# Changes to a minibinder against a bacterial DNA repair protein

The target was a bacterial methylated-DNA-[protein]-cysteine S-methyltransferase DNA binding domain-containing protein, possibly just one domain of it, with this sequence: MNELYARIYDLIRHIPPGRVATYGDIGAWAGCGARTVGYALAALRGRMEPPVPWQRVINADGACSLGEEQQRFLEEEGVVFGPDGRTDLAFFSWDGP

The starting design was a 64-residue minibinder: MAETREERKQREILEHLAKMYGISDEEYQAALEEFSEHKARHPGENPIRVFKDIVERVRAERAQ

A model of the two together, with the target as the first chain:
């Protein structure tokens, strides 16, 4: 497994339930661009141990981009989305490690 | 002073949901009353989903 990808996954594991981070946020903390975070998430196959809470990574517009179930998972954790499918990043963003 | 940290967090989330849907203060208060009545009848349901369903209906009724 790519060591950078492992670092990305570990950072994502630290996002608390009910909080989110953008691709750019994760990239800044991991030392890579947002596109690389996207590739790492696309490469995530099956379950990993410890699990990677991929649903907590959203785009800079406050919207989900990883499938329809992503928003539902986040709503179950207490994140709310408006009628345009966007959340309030100022309120729900994780402050980082 | 009687509000717990969890109750405050939930209230803040409901306020943000109402803001994102653009409902009026009057509509928001009515939605809170309906939410409270629903929660009394069905205390085990997810409160955020219950409130979102109410707000969505209120917004849809305004558009008629």
């Amino acid at each position: 497994m790519n060591e950078l990808y492992a670092r990305i996954y570990d950072l994502i594991r630290h996002i608390p339930p009910g909080r989110v981070a953008t691709y750019g946020d994760i990239g800044a903390w991991a030392g890579c661009g947002a596109r690389t975070v996207g590739y790492a998430l696309a490469a995530l196959r099956g379950r990993m141990e410890p699990p990677v809470p991929w649903q907590r990574v959203i785009n800079a517009d406050g919207a989900c981009s990883l499938g329809e179930e992503q928003q539902r998972f986040l709503e179950e954790e207490g994140v709310v989305f408006g009628p345009d499918g966007r959340t309030d990043l100022a309120f729900f963003s994780w402050d980082g490690p | 002073m009687a509000e717990t940290r969890e109750e405050r967090k939930q209230r803040e989330i409901l306020e943000h949901l109402a803001k994102m849907y653009g409902i009026s203060d009057e509509e928001y208060q009515a939605a809170l009353e309906e939410f409270s009545e629903h929660k009394a009848r069905h205390p085990g349901e997810n409160p955020i989903r219950v409130f979102k369903d109410i707000v969505e209906r209120v917004r849809a009724e305004r558009a008629q």

The site centered on a target loop running through V80, F81, G82 and P83 to T87 and D88. Helices flanked it, one carrying the acidic E75 and E76, another the aromatic F91 and F92. The binder's first helix lay against the loop and the aromatic pair, while its third helix reached E75 and P83.

All structures and outcomes here were computed, so take them as plausible estimates that no experiment has checked. A script chose the changes, and each mutant was compared with the best design up to that point, which I'll call the parent sequence.

1. We begin with N46P/I48V/K52V. In the parent sequence, the binder's loop residue N46 grazed target E75 and E76. On the third helix, I48 brushed target V80, and K52 formed a salt bridge with E75. Predicted affinity fell, and the mutant could not be placed reliably on the target. Losing the charge pair or stiffening the loop with proline could have been responsible.

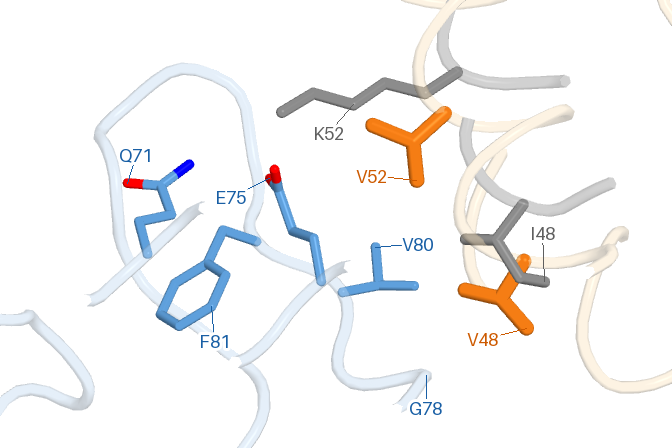
K52V and I48V near target Q71, E75, G78, V80 and F81, with old side chains in gray, new ones in orange and target residues in blue. These views use one predicted model apiece and draw its polar contacts as dashes; some don't hold up in repeat predictions, and the text doesn't count them.

2. H16D/M20A/Y21F altered the first helix. Binder H16 had hydrogen-bonded to target D88 and leaned on F91, M20 had covered target V80, F81, G82 and T87, and Y21 had rested on target G82 and P83. The combination was predicted to be harmful, and no dependable pose emerged. Plausibly, aspartate repelled D88 and alanine left the loop poorly covered.

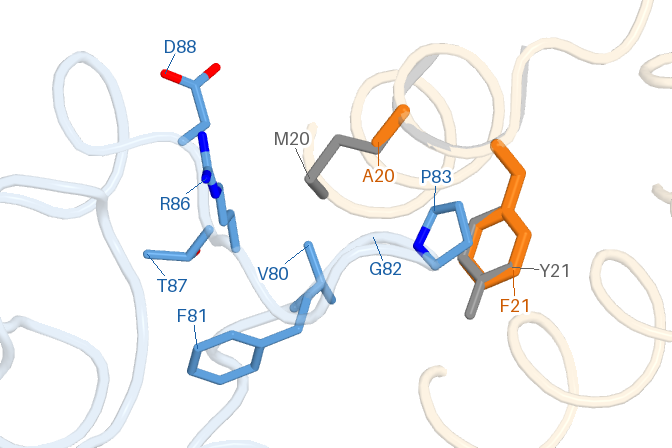
M20A and Y21F, laid onto the parent's pose, beside target V80 through P83 and R86 through D88.

3. S24T added a methyl group to a binder loop residue that had no consistent contact with the target. Predicted affinity was about the same, and the parent sequence was kept. The mutant's placement was uncertain, so it offered little structural insight.

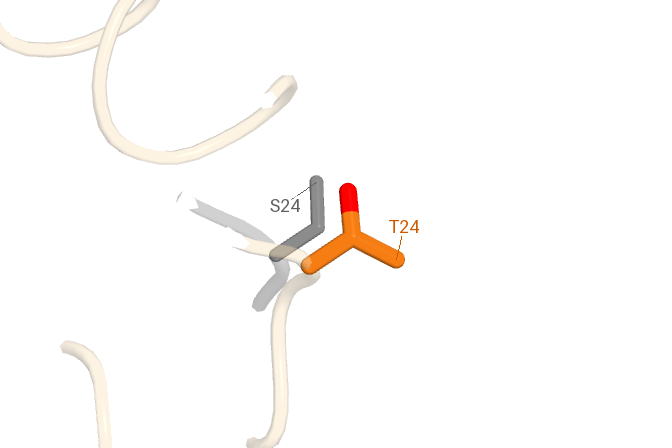
S24T, with no target residue near enough to be drawn.

4. In N46H/K52I/R59M, the binder residues replaced were the asparagine skimming target E75 and E76, the lysine paired with E75, and an arginine lying against target P83. This mutant was inferior by the score and had no well-defined binding mode. As in the first mutant, a hydrophobic residue at 52 could not supply the salt bridge, though the other changes may have mattered too.

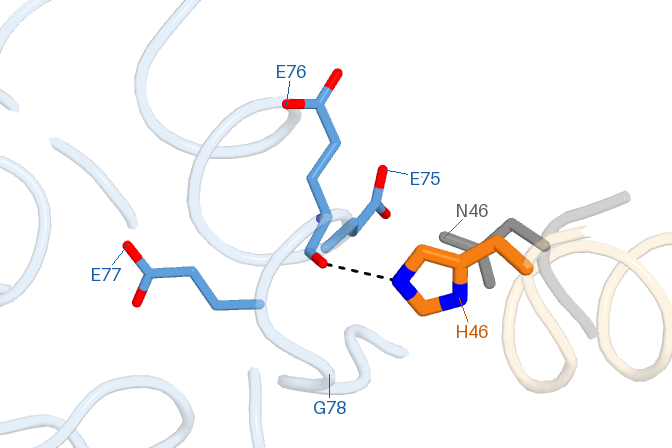
N46H beside target E75, E76, E77 and G78.

5. K52H changed the binder's salt-bridge partner for target E75 on its own. It was predicted to be harmless but brought no gain, so lysine stayed. The histidine made a hydrogen bond to the backbone of target F81, which suggests that another polar contact could compensate for the salt bridge.

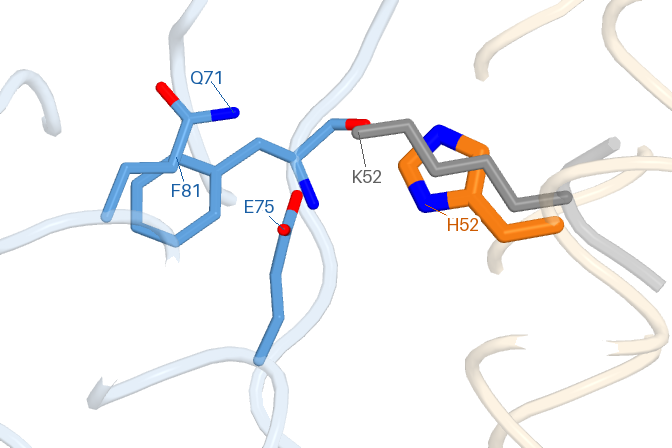
K52H with target Q71, E75 and F81.

6. I13N put a polar amide on the first helix, where isoleucine had sat against target V80 and F92. Predicted affinity increased, and this became the parent sequence. N13 still touched F92 and now hydrogen-bonded to the backbone of target G78. Elsewhere, binder I48 settled against target G78 and V80, and binder H16 against D88, while binder E12 lost contact with F91. My reading is that the short amide satisfied an exposed backbone group, which isoleucine cannot do, and helped seat both helices.

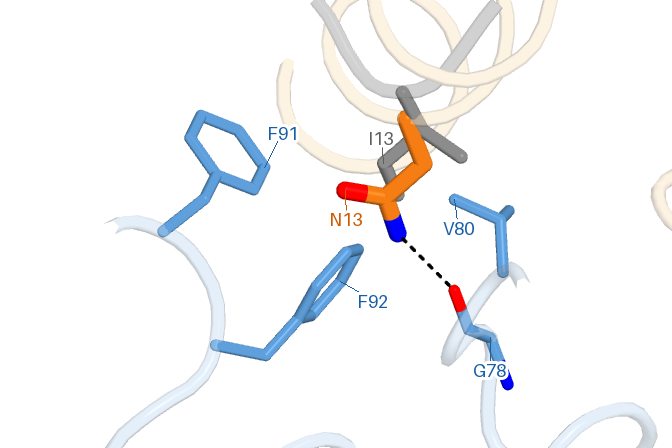
I13N among target G78, V80, F91 and F92.

7. Next came Y21L/N46T/R49K. Binder Y21 had lain over target G82 and P83, N46 had lightly touched E75 and E76, and binder R49 had a salt bridge to E75 in this parent. Predicted affinity fell sharply, leaving no trustworthy pose to inspect. A flat aromatic ring suits a glycine-proline surface, so leucine may have fitted poorly, but its effect was not separated from the others.

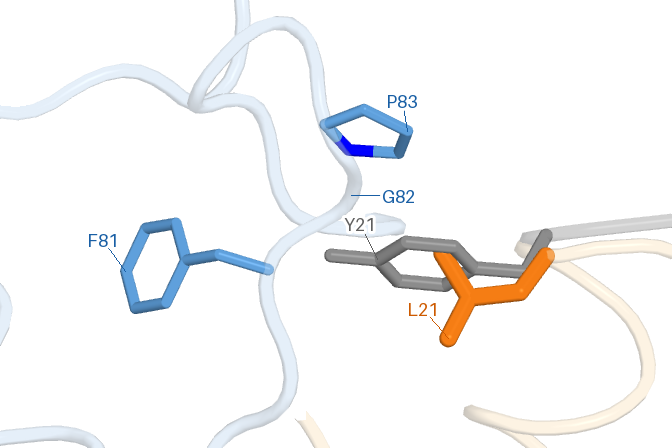
Y21L next to target F81, G82 and P83.

8. R49I/V58I placed two isoleucines on the third helix, replacing the arginine paired with target E75 and a valine with no regular target contact. Predicted affinity held roughly level, and neither change was kept. I49 only grazed E75, so this salt bridge apparently contributed little overall, as is common for charge pairs exposed to water.

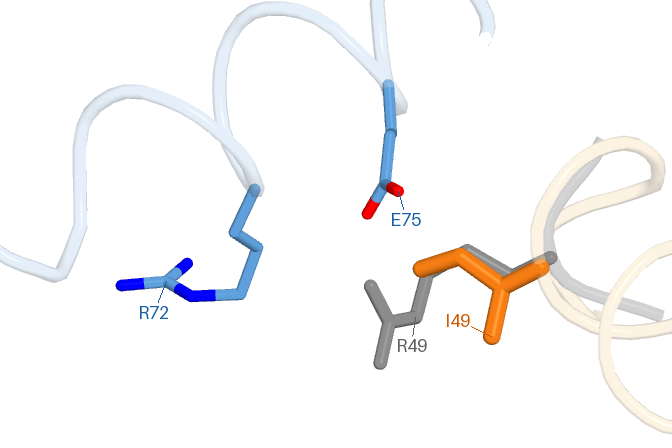
R49I with target R72 and E75.

9. L17M exchanged the binder leucine resting on target V80 for a longer, more flexible side chain. By the score the two designs were about equal, and the parent sequence stood. Methionine lay against the same valine, so either hydrophobic residue seemed able to do this job.

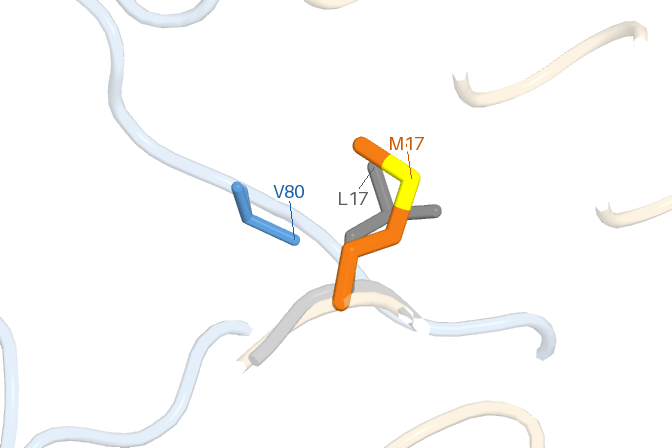
L17M beside target V80.

10. M1S/Q10T/S36A changed the binder's N-terminus, first helix and second helix, at positions with no lasting contact with the target. The set was predicted to be helpful and was carried forward. None of the new residues engaged the target either, so the contacts do not explain the gain.

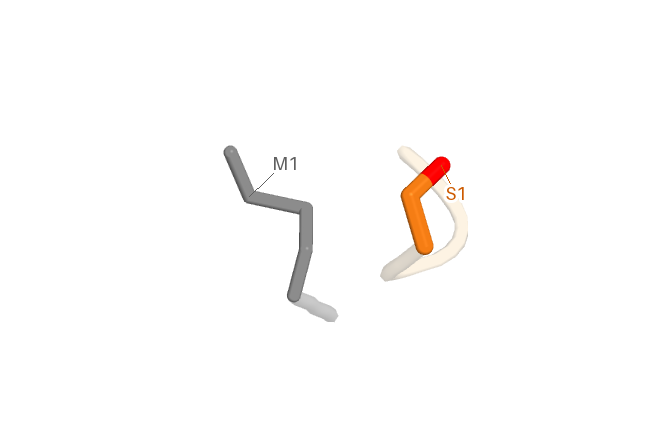
M1S, with the old binder laid onto the new pose and no target residue close enough to show.

11. N13V/N46F/R59N involved three contact residues. Binder N13 had bonded to the target's G78 backbone and touched F92, N46 by now hydrogen-bonded to the target's E75 backbone, and R59 lay on target P83. There was a large decrease in predicted affinity, and the complex could not be modelled with confidence. Neither the valine nor the phenylalanine side chain can form those hydrogen bonds, which is one likely cost.

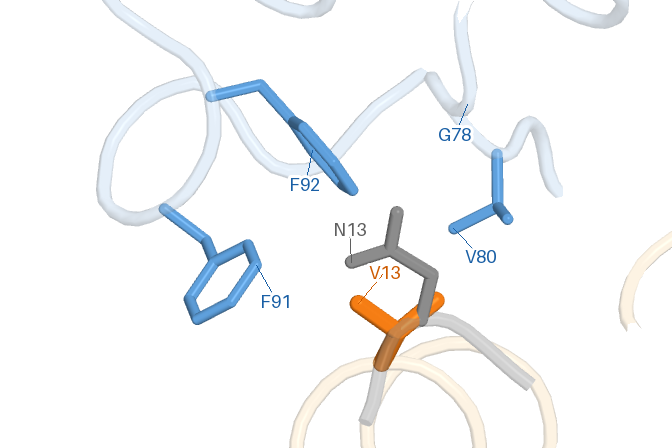
N13V with target G78, V80, F91 and F92.

12. N13Q/N46Q/K52Y lengthened the two binder asparagines bonded to the target backbone at G78 and E75, and replaced the lysine paired with E75. The mutant was far inferior by the score, and its position on the target was unresolved. Glutamine keeps the amide, but an extra methylene may have spoiled the geometry. The bulky tyrosine at 52 was an equally fair suspect.

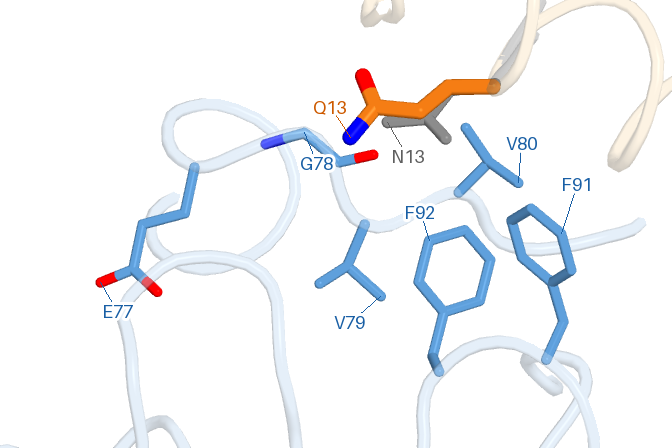
N13Q, laid onto the parent's pose, near target E77 through V80, F91 and F92.

13. N13L/L17M/M20L ran along one face of the first helix, where N13 had met target G78 and F92, L17 had met V80, and M20 had spanned V80, F81 and G82. Predicted affinity decreased. L13 touched V80 and F92 without the backbone bond, M17 stayed on V80, and L20 reached only V80 and G82. Binder I48 also lost its packing against G78 and V80. Since L17M alone had been neutral, I suspect the leucines, with L13 seeming to undo much of what I13N had brought.

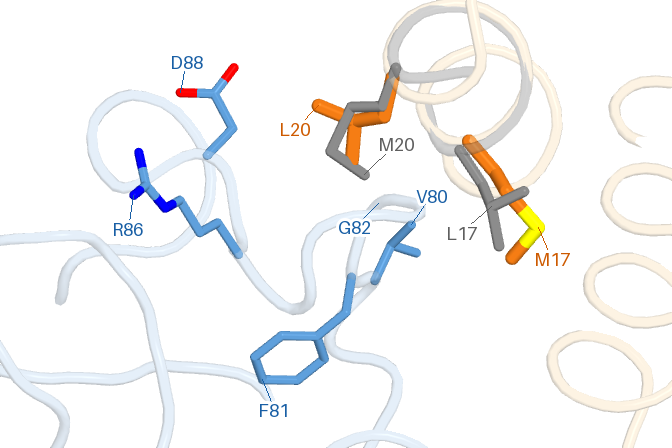
M20L and L17M with target V80, F81, G82, R86 and D88.

14. N46A/R49I removed two polar links to target E75: the hydrogen bond from binder N46 to its backbone and the salt bridge from binder R49. Predicted affinity rose substantially, giving a new parent sequence. A46 nestled against target E76, and I49 spread over R72, E75 and E76. Meanwhile, binder M20 traded target V80 and F81 for T87. Charged side chains have nonpolar stems, and the new residues probably packed against these. R49I had brought no gain in mutant 8, with N46 present, so the smaller alanine may have let isoleucine approach. However, N46A was never tested alone, and the two mutants differed elsewhere too.

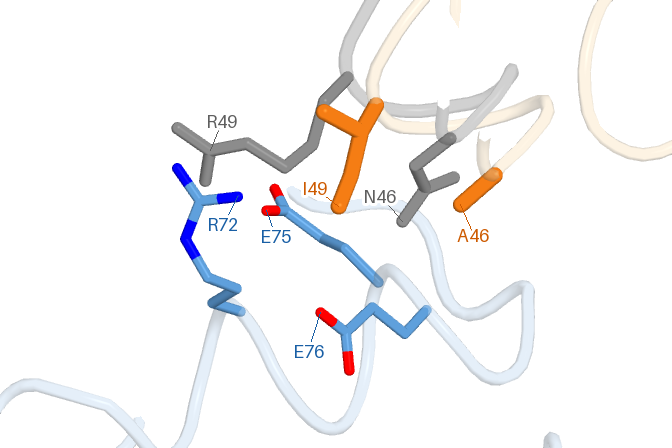
R49I and N46A beside target R72, E75 and E76.

15. I48L/I49A/K52F reworked the third helix. Binder I48 had contacted target E75, G78 and V80, I49 had covered target R72, E75 and E76, and K52 had paired with E75. Together the changes were predicted to be very harmful, and no reliable pose was found. Reshaping one packing residue, shrinking another and removing the charge probably left little to hold this side of the site.

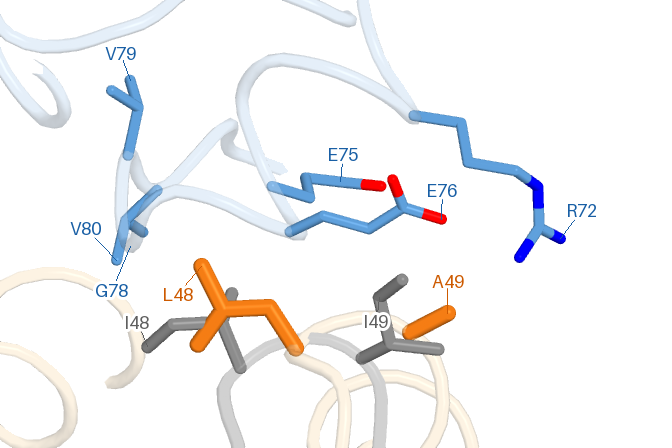
I48L and I49A, laid onto the parent's pose, with target R72, E75, E76 and G78 through V80.

16. K9R/I48M/R59N replaced a binder lysine that just reached target P17, the isoleucine against target E75, G78 and V80, and the arginine on target P83. The fall in predicted affinity was steep. R9 sat near the like charge of target R19, M48 kept G78 and V80 but lost E75, and N59 made no stable contact. Binder M20 regained target F81, but repulsion and lost packing presumably outweighed that.

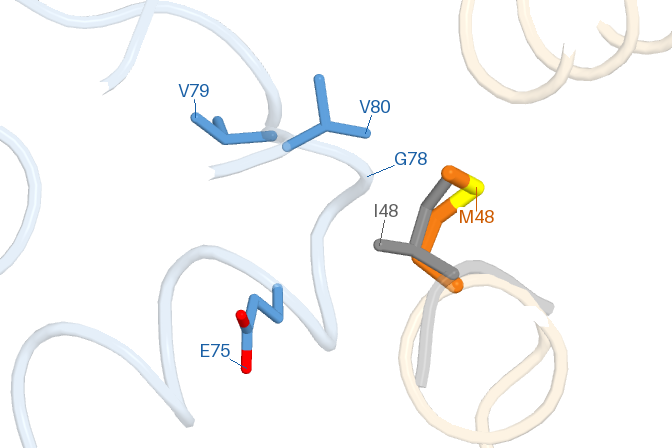
I48M near target E75, G78, V79 and V80.

17. In L14M/L17M/F35Y, only binder L17 had been in steady contact with the target, at V80. This mutant was superior by the score and became the parent sequence. M17 remained on V80, while M14 and Y35 made no persistent target contact. Binder Y21 gained a hydrogen bond to the target's F81 backbone, and binder M20 recovered V80 while leaving G82. Because L17M alone had been neutral in an earlier parent, repacking within the binder may have adjusted how the first helix met the loop.

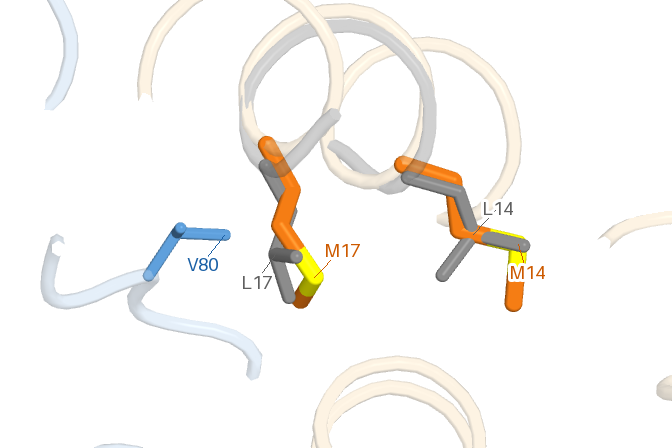
L17M and L14M with target V80.

18. E7D/N13D/Y21W again concerned the first helix. E7 had no regular target partner, N13 bonded to the target's G78 backbone and touched F92, and Y21 bonded to the target's F81 backbone while covering G82 and P83. Predicted affinity decreased greatly. D7 stayed out of contact and W21 kept the tyrosine's interactions, but D13 retained only F92. Aspartate lacks asparagine's hydrogen-bond donor, making the lost G78 bond the likeliest explanation, though this change was not isolated.

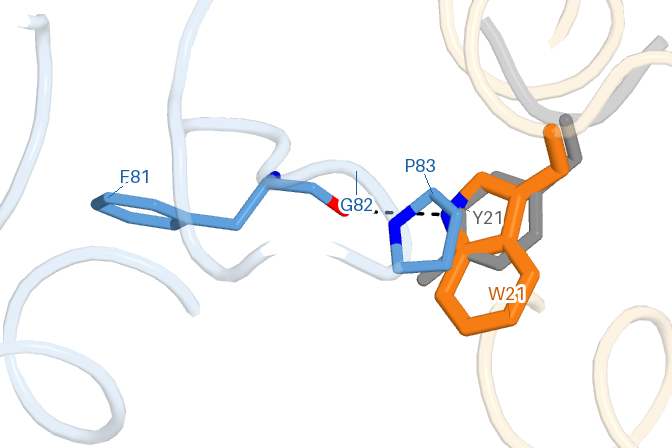
Y21W against target F81, G82 and P83.

The best design overall was therefore mutant 17, carrying M1S/Q10T/I13N/L14M/L17M/F35Y/S36A/N46A/R49I. Its predicted affinity was far above that of the starting design, and its interface was modelled with confidence.

Its sequence was: SAETREERKTRENMEHMAKMYGISDEEYQAALEEYAEHKARHPGEAPIIVFKDIVERVRAERAQ

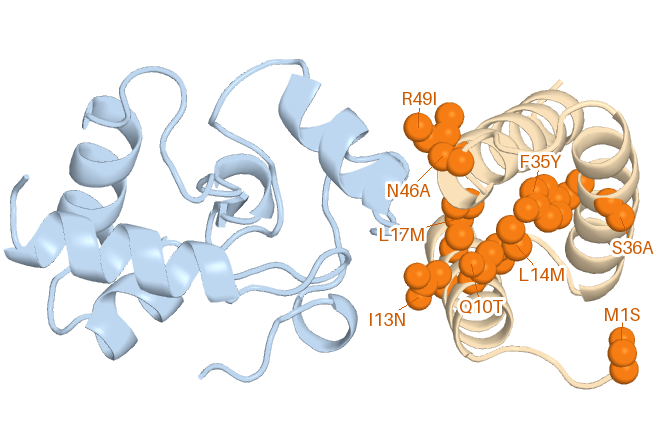
The whole final complex, with the target in pale blue, the binder in pale orange and side chains that differ from the start as orange spheres.

So what did this target want from a binder? On the first helix, the predictions favored side chains that hydrogen-bond to the target loop's backbone while also packing: asparagine at 13, reaching G78 beside F92, and tyrosine at 21, reaching F81 over G82 and P83. Asparagine had the firmest evidence, as the only change predicted to help by itself. Between them, the best design used histidine at 16 against target D88 and F91, a hydrophobic residue at 17 on V80, and methionine at 20 across V80, F81 and T87.

Around the third helix, the predictions favored close nonpolar packing even against charged target residues, with a small alanine at 46 and isoleucine at 49 together covering R72, E75 and E76. Isoleucine at 48 joined that patch to target G78 and V80, and arginine at 59 reached P83. Position 52 suited a polar residue, either lysine for target E75 or histidine for the F81 backbone.

The warnings came from combined changes and are less certain. The predictions disfavored mutants with a hydrophobic, longer or acidic residue in place of N13, shorter side chains at 20 or 59, hydrophobic residues at 52, an acid facing target D88, or an arginine near target R19.